# Substitutions in a minibinder against an archaeal protein

The target is an archaeal polymerase nucleotidyl transferase domain-containing protein.

Target sequence: MAKEKNIKRITRQYIQRLARNMTINKVILTGSWASGTYLEDSDIDLIIVSDGFSAMPVPERLRYLQKEWKNRIPLEAFGYTVEEFRKLRQRSTYVKDAIRNGIVLEETRFERPKKVRSEAVRGGGLHSPK

Starting binder: MSRVRVVRMSDPEASRERLEELLARAERLLRELGEDAPEVFGLPPDDDRPVAFVVVYLPNGDAWVFAASEEGKRLGRLLVRHLRRLP

Predicted starting complex, target first:
């Protein structure tokens, strides 16, 4: 059974993997793990903010985020662009709750290098010509 | 697949009969698109394998997810949760 330290470690490793393909602006751990109401098999709930999603329709974002997850603990991850997240902060009870009660695991800061380039790779990092 | 097609039922008086017809069509569509696709295409199971799912989402928030694969079921459920969280 994963413990709180293990959840944060696994999630930060996942964020590092995502950051290799796109600039990650913010990650919020929400849901039962953030509120301390988790059960033995609770899902990990994440909000991920990145403009790397700007070229991805929502179903593609969901699949990408699931495919990059390499742990057996179930993941519920939702990706938004910076602009989408800004709008949702004002209108979504889910996002408002996540901001109020969630744990910020990653946020753009002046001390961390921002991924500067992905323009040759559409900024999304995932280009899978089918 | 990055293409999304939305079919809307704007009839506020949708009957049980009409709902059942829609659900049957969704199930039939999935069978035609998905059941044999991995075997027919010979794709790897975890990377480029096509995934198909259908979500029927009603104005009152009720939803059904149809998929032949566990990945499709998971993605369909996640899409429903996304839709419910929009303002």

Every structure here is a computed model, and every outcome is predicted rather than measured.

## Variant 1

With the starting binder as the reference, what does Leu23→Glu + Pro87→Gln do?

Result: The pair gives a predicted loss. Binder Pro87 rests against target Arg91, which glutamine only grazes, while position 23 has no steady contact either way. The binder shifts, gaining contacts with target Tyr80 and Leu88 but losing one with Pro59. Either substitution could be responsible.

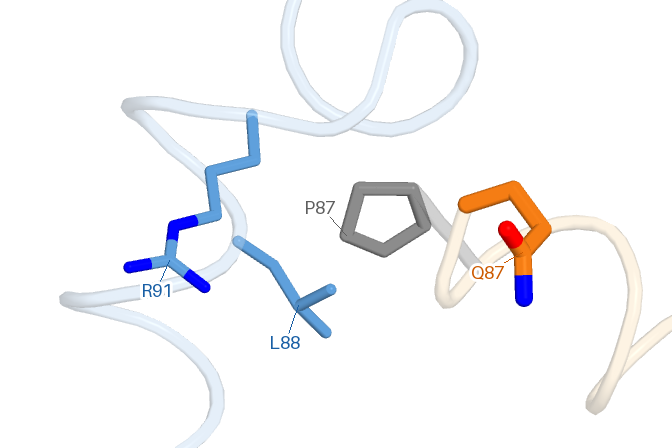
Pro87→Gln near target Leu88 and Arg91, with the old side chain gray, the new one orange and target residues blue. Each close-up shows one of several predicted models, with close polar atoms joined by dashes; some don't hold up in repeat predictions, and the text doesn't count them.

## Variant 2

How does Ser2→Arg + Arg81→Met fare?

Result: A predicted gain makes this the new reference. In the binder's second helix, Met81 gives up arginine's salt bridge to target Glu76 but still lies against Glu76 and Phe78. Binder position 2 leaves target Pro57, and the pose shifts. Methionine may suit the aromatic ring, though neither substitution is tested alone.

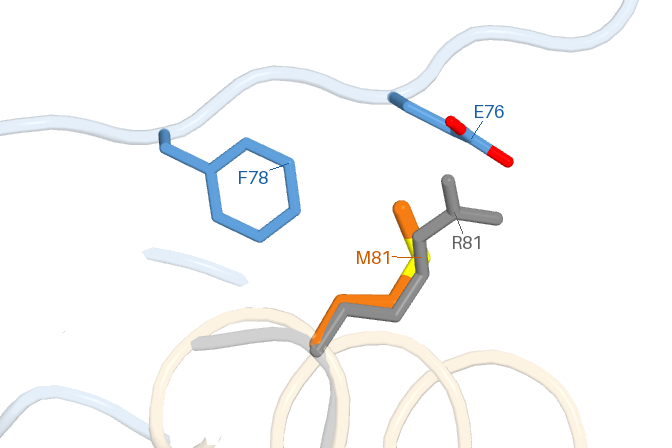
Arg81→Met beside target Glu76 and Phe78.

## Variant 3

What follows from Arg49→Asp + Leu79→Met?

Result: Both are carried forward after a predicted gain. Binder position 49 trades a backbone hydrogen bond with target Arg63 for packing and a salt bridge. Met79 reaches target Val58 and Pro59 as well as leucine's partner, Leu62. As the pose shifts, binder Leu43 joins the interface, while Asp47 and Asp48 lose bonds to target Lys67. Complementary charge and broader nonpolar packing may both help.

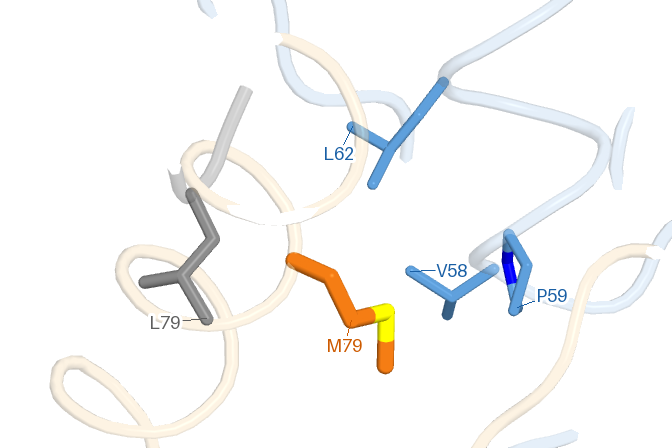
Leu79→Met near target Val58, Pro59 and Leu62, with the old binder laid onto the new pose.

## Variant 4

What happens with Leu75→Asn + Leu78→Lys?

Result: The predicted loss is large. In the reference, both leucines of the second helix meet target Leu62 and Gln66, with Leu75 also reaching target Arg63 and Leu78 reaching target Glu76 and Phe78. The variant cannot be placed reliably, perhaps because polar side chains disrupt this hydrophobic packing.

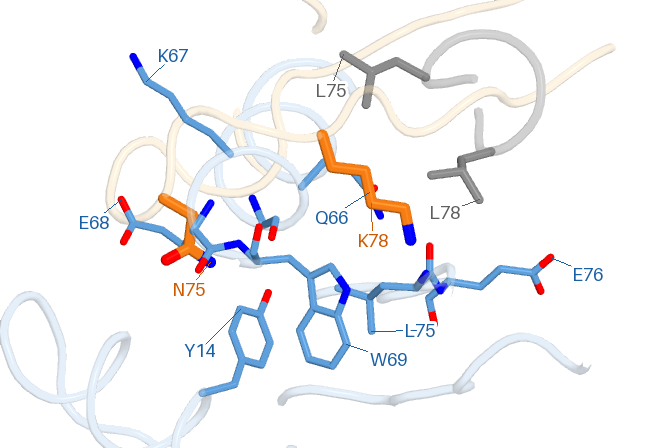
Leu75→Asn + Leu78→Lys, overlaid on the reference pose near target Gln66, Leu75 and Glu76.

## Variant 5

Does Leu43→Ile make a difference?

Result: The prediction is essentially unchanged, so the reference stays. On the binder's second strand, isoleucine keeps leucine's contacts with target Pro59 and Arg63 but loses Glu60, which appears dispensable here.

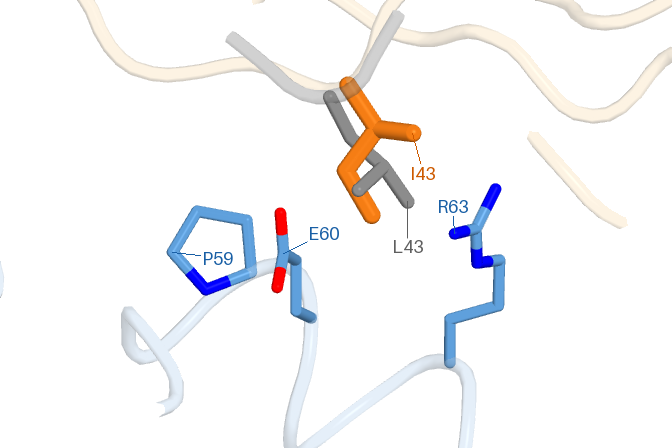
Leu43→Ile beside target Pro59, Glu60 and Arg63.

## Variant 6

How does Arg74→Pro + Leu78→Lys compare with the reference?

Result: It brings a large predicted loss. Binder Arg74 forms a salt bridge with target Asp43 and hydrogen bonds with target Gln66 and the backbone of target Leu75. Proline cannot supply these and may distort the helix, while lysine puts charge where Leu78 packs. No dependable pose emerges, and the two effects cannot be separated.

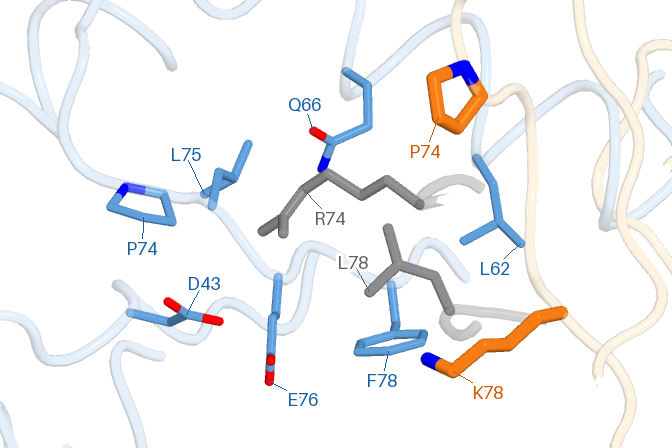
Arg74→Pro + Leu78→Lys, overlaid on the reference pose near target Asp43, Leu62, Gln66 and Phe78.

## Variant 7

What is the effect of Glu39→Gln + Leu75→Trp?

Result: A large loss is predicted. Binder Glu39 has no steady contact, whereas Leu75 nestles against target Leu62, Arg63 and Gln66. Tryptophan may be too bulky there, but the variant's placement is uncertain and the substitutions come together.

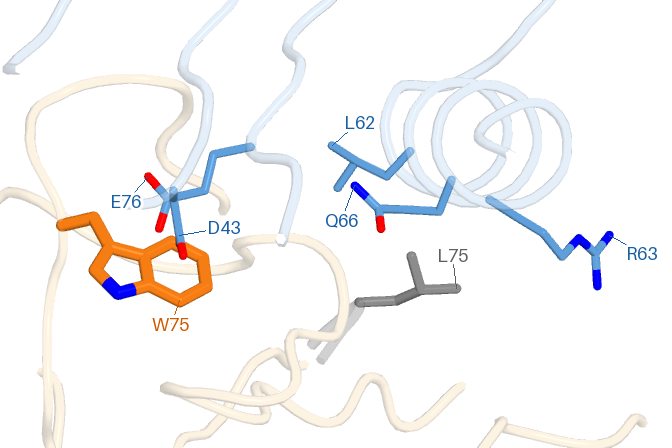
Leu75→Trp, overlaid on the reference pose near target Leu62, Arg63 and Gln66.

## Variant 8

What does Asp49→Arg do?

Result: Restoring the original residue causes a large predicted loss. Packing and a salt bridge with target Arg63 give way to a backbone hydrogen bond. The pose shifts, withdrawing binder Leu43 and bringing binder Val51 and Glu71 to that arginine. This isolates the value of Asp49 in the reference, plausibly because an acid suits this positively charged part of the target.

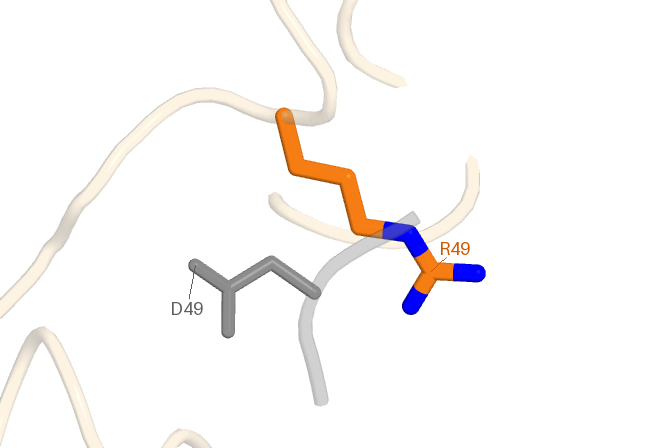
Asp49→Arg, with the old binder laid onto the new pose.

## Variant 9

How does Glu39→Trp + Leu43→Ala turn out?

Result: There is no clear predicted change, and neither is kept. Binder position 39 still lacks a steady contact. Ala43 retains target Pro59 but loses Glu60 and Arg63, suggesting that leucine's longer reach is not essential.

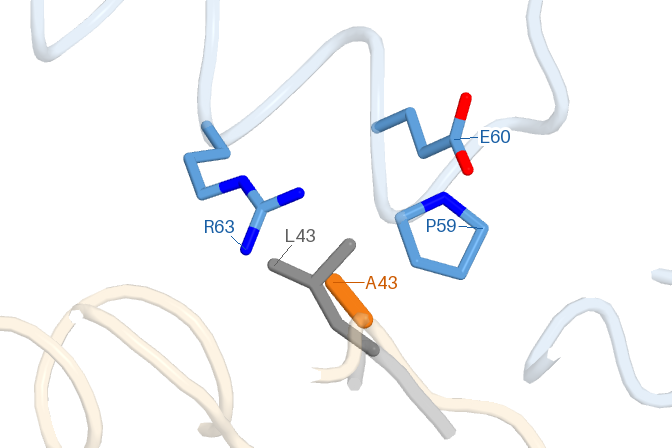
Leu43→Ala beside target Pro59, Glu60 and Arg63.

## Variant 10

What comes of Glu27→Ser + Arg74→Gly?

Result: The outcome is a large predicted loss, with no trustworthy pose. Binder Glu27 makes no lasting target contact, while glycine removes the Arg74 side chain that bonds to target Asp43, Gln66 and Leu75. Losing those bonds or loosening the helix could explain it, though position 27 may contribute.

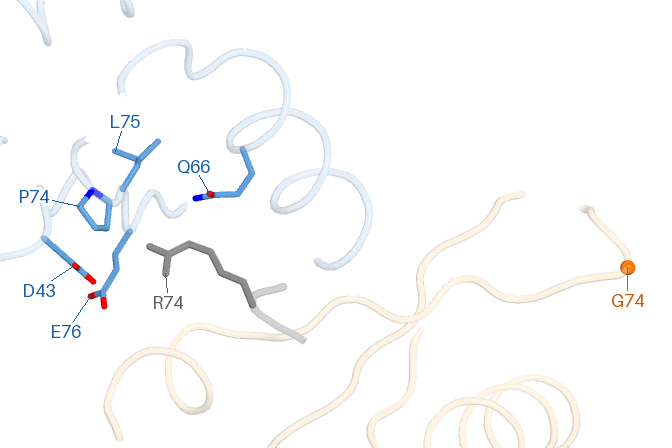
Arg74→Gly, overlaid on the reference pose near target Asp43, Gln66 and Leu75.

## Variant 11

What happens with Asp48→Gln?

Result: The prediction holds about level, and Asp48 stays. This binder loop residue only brushes target Lys67 in the reference, and glutamine makes no steady contact, so there seems little to lose.

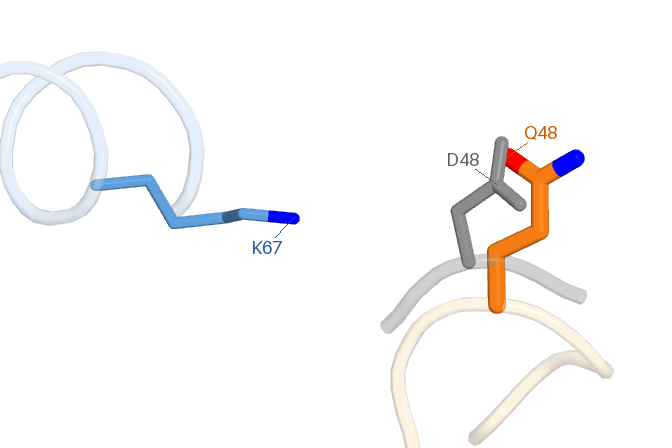
Asp48→Gln near target Lys67.

## Variant 12

How does Leu23→Thr + Glu39→Val fare?

Result: The pair is predicted to be roughly neutral and is not adopted. Neither binder position steadily contacts the target, before or after. Binder Asp49 loses its salt bridge to target Arg63, so that particular pairing may not be the whole reason aspartate helps.

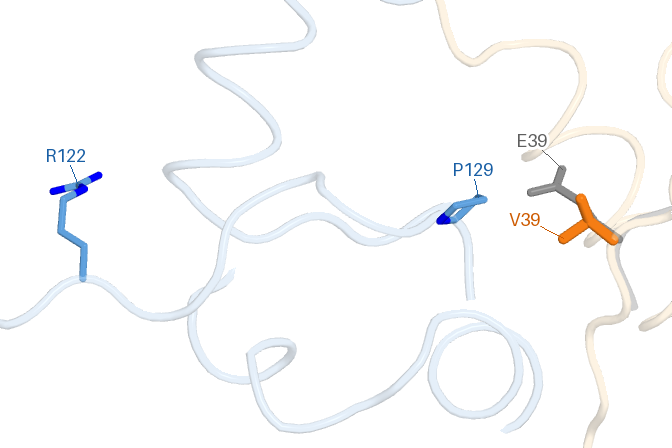
Glu39→Val with target Arg122 and Pro129.

## Variant 13

Does Met79→Arg make a difference?

Result: It produces a large predicted loss. Binder Met79 covers target Val58, Pro59 and Leu62, and with arginine the model finds no convincing arrangement. This nonpolar patch probably cannot compensate for burying a charge.

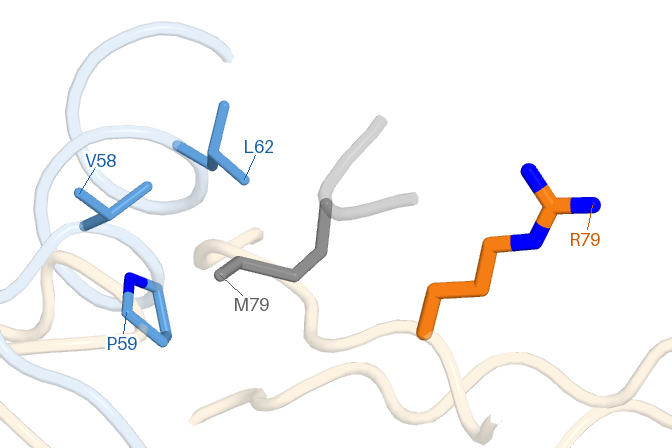
Met79→Arg, overlaid on the reference pose near target Val58, Pro59 and Leu62.

## Variant 14

What follows from Leu75→Phe?

Result: This substitution alone gives a large predicted loss. Leucine fits against target Leu62, Arg63 and Gln66, whereas phenylalanine leaves the binder without a reliable placement. Both are hydrophobic, so size and shape probably matter here.

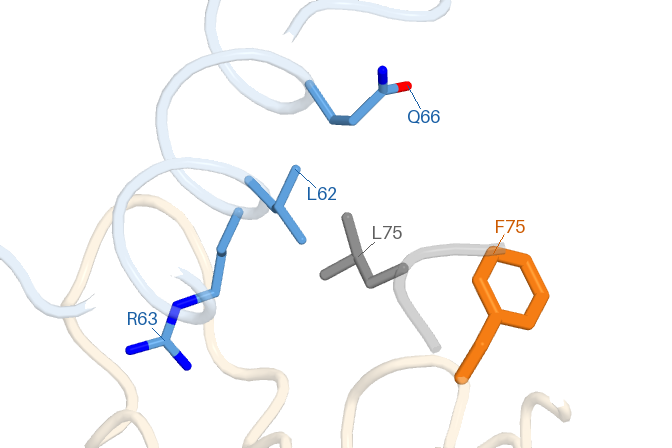
Leu75→Phe, overlaid on the reference pose near target Leu62, Arg63 and Gln66.

## Variant 15

What is the effect of Leu30→Gln + Leu78→Glu?

Result: The variant suffers a large predicted loss. Binder Glu78 still touches target Leu62 and hydrogen bonds to Gln66, but loses leucine's packing against Gln66, Glu76 and Phe78. Binder Arg74 also loses its bond to the target backbone. An acid near target Glu76 may be unfavorable, although Leu30→Gln, which has no steady target contact, could affect the binder's fold.

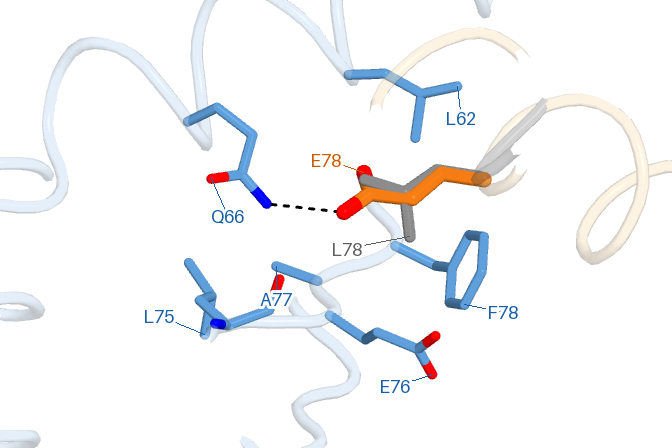
Leu78→Glu among target Leu62, Gln66, Glu76 and Phe78.

## Variant 16

How does Gly42→Thr compare with the reference?

Result: It yields a predicted gain and becomes the reference. Glycine and threonine at this binder strand position both merely graze target Pro59, so the contacts do not explain the gain. Threonine's preference for strands is one possibility.

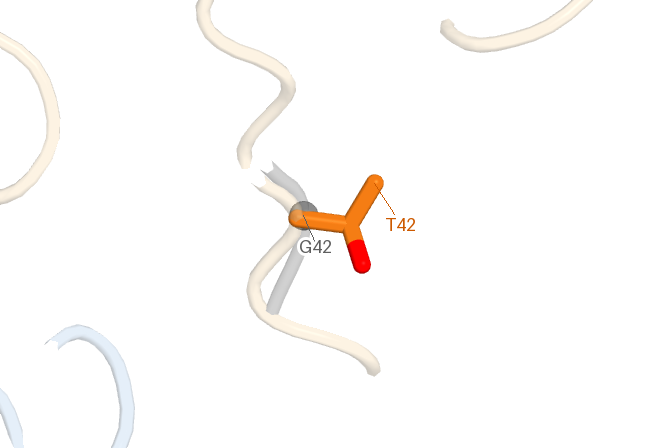
Gly42→Thr in the binder.

## What this target wants from a binder

The best design carries Ser2→Arg + Gly42→Thr + Arg49→Asp + Leu79→Met + Arg81→Met. It shows a large predicted gain over the start and has a confidently modeled interface.

Final binder: MRRVRVVRMSDPEASRERLEELLARAERLLRELGEDAPEVFTLPPDDDDPVAFVVVYLPNGDAWVFAASEEGKRLGRLMVMHLRRLP

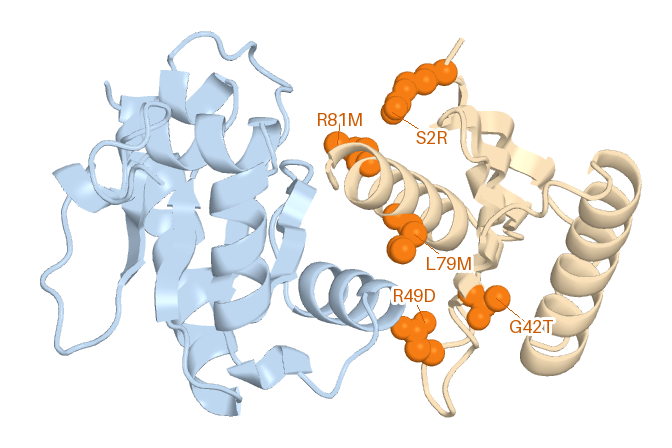
The final complex, with the target pale blue, the binder pale orange and side chains that differ from the start as orange spheres.

The predictions favor a binder helix with closely fitting nonpolar side chains: Leu75 and Leu78 against target Leu62 and Gln66, and Met79 across target Val58, Pro59 and Leu62. Binder Met81, His82 and Arg85 gather around target Phe78, although the latter two are never varied.

Beside that patch, they favor binder Arg74, which bonds to the backbone of target Leu75, though it is only tested in paired substitutions. They also favor aspartate at binder position 49, which in the final model lies against target Arg63 and forms a salt bridge with Lys67. Threonine is preferred to glycine at binder position 42, while position 43 tolerates isoleucine or alanine.

On the binder, the predictions argue against aromatic residues at 75 and arginine at 49 or 79. Paired substitutions also caution against asparagine at 75, either charge at 78, and proline or glycine at 74.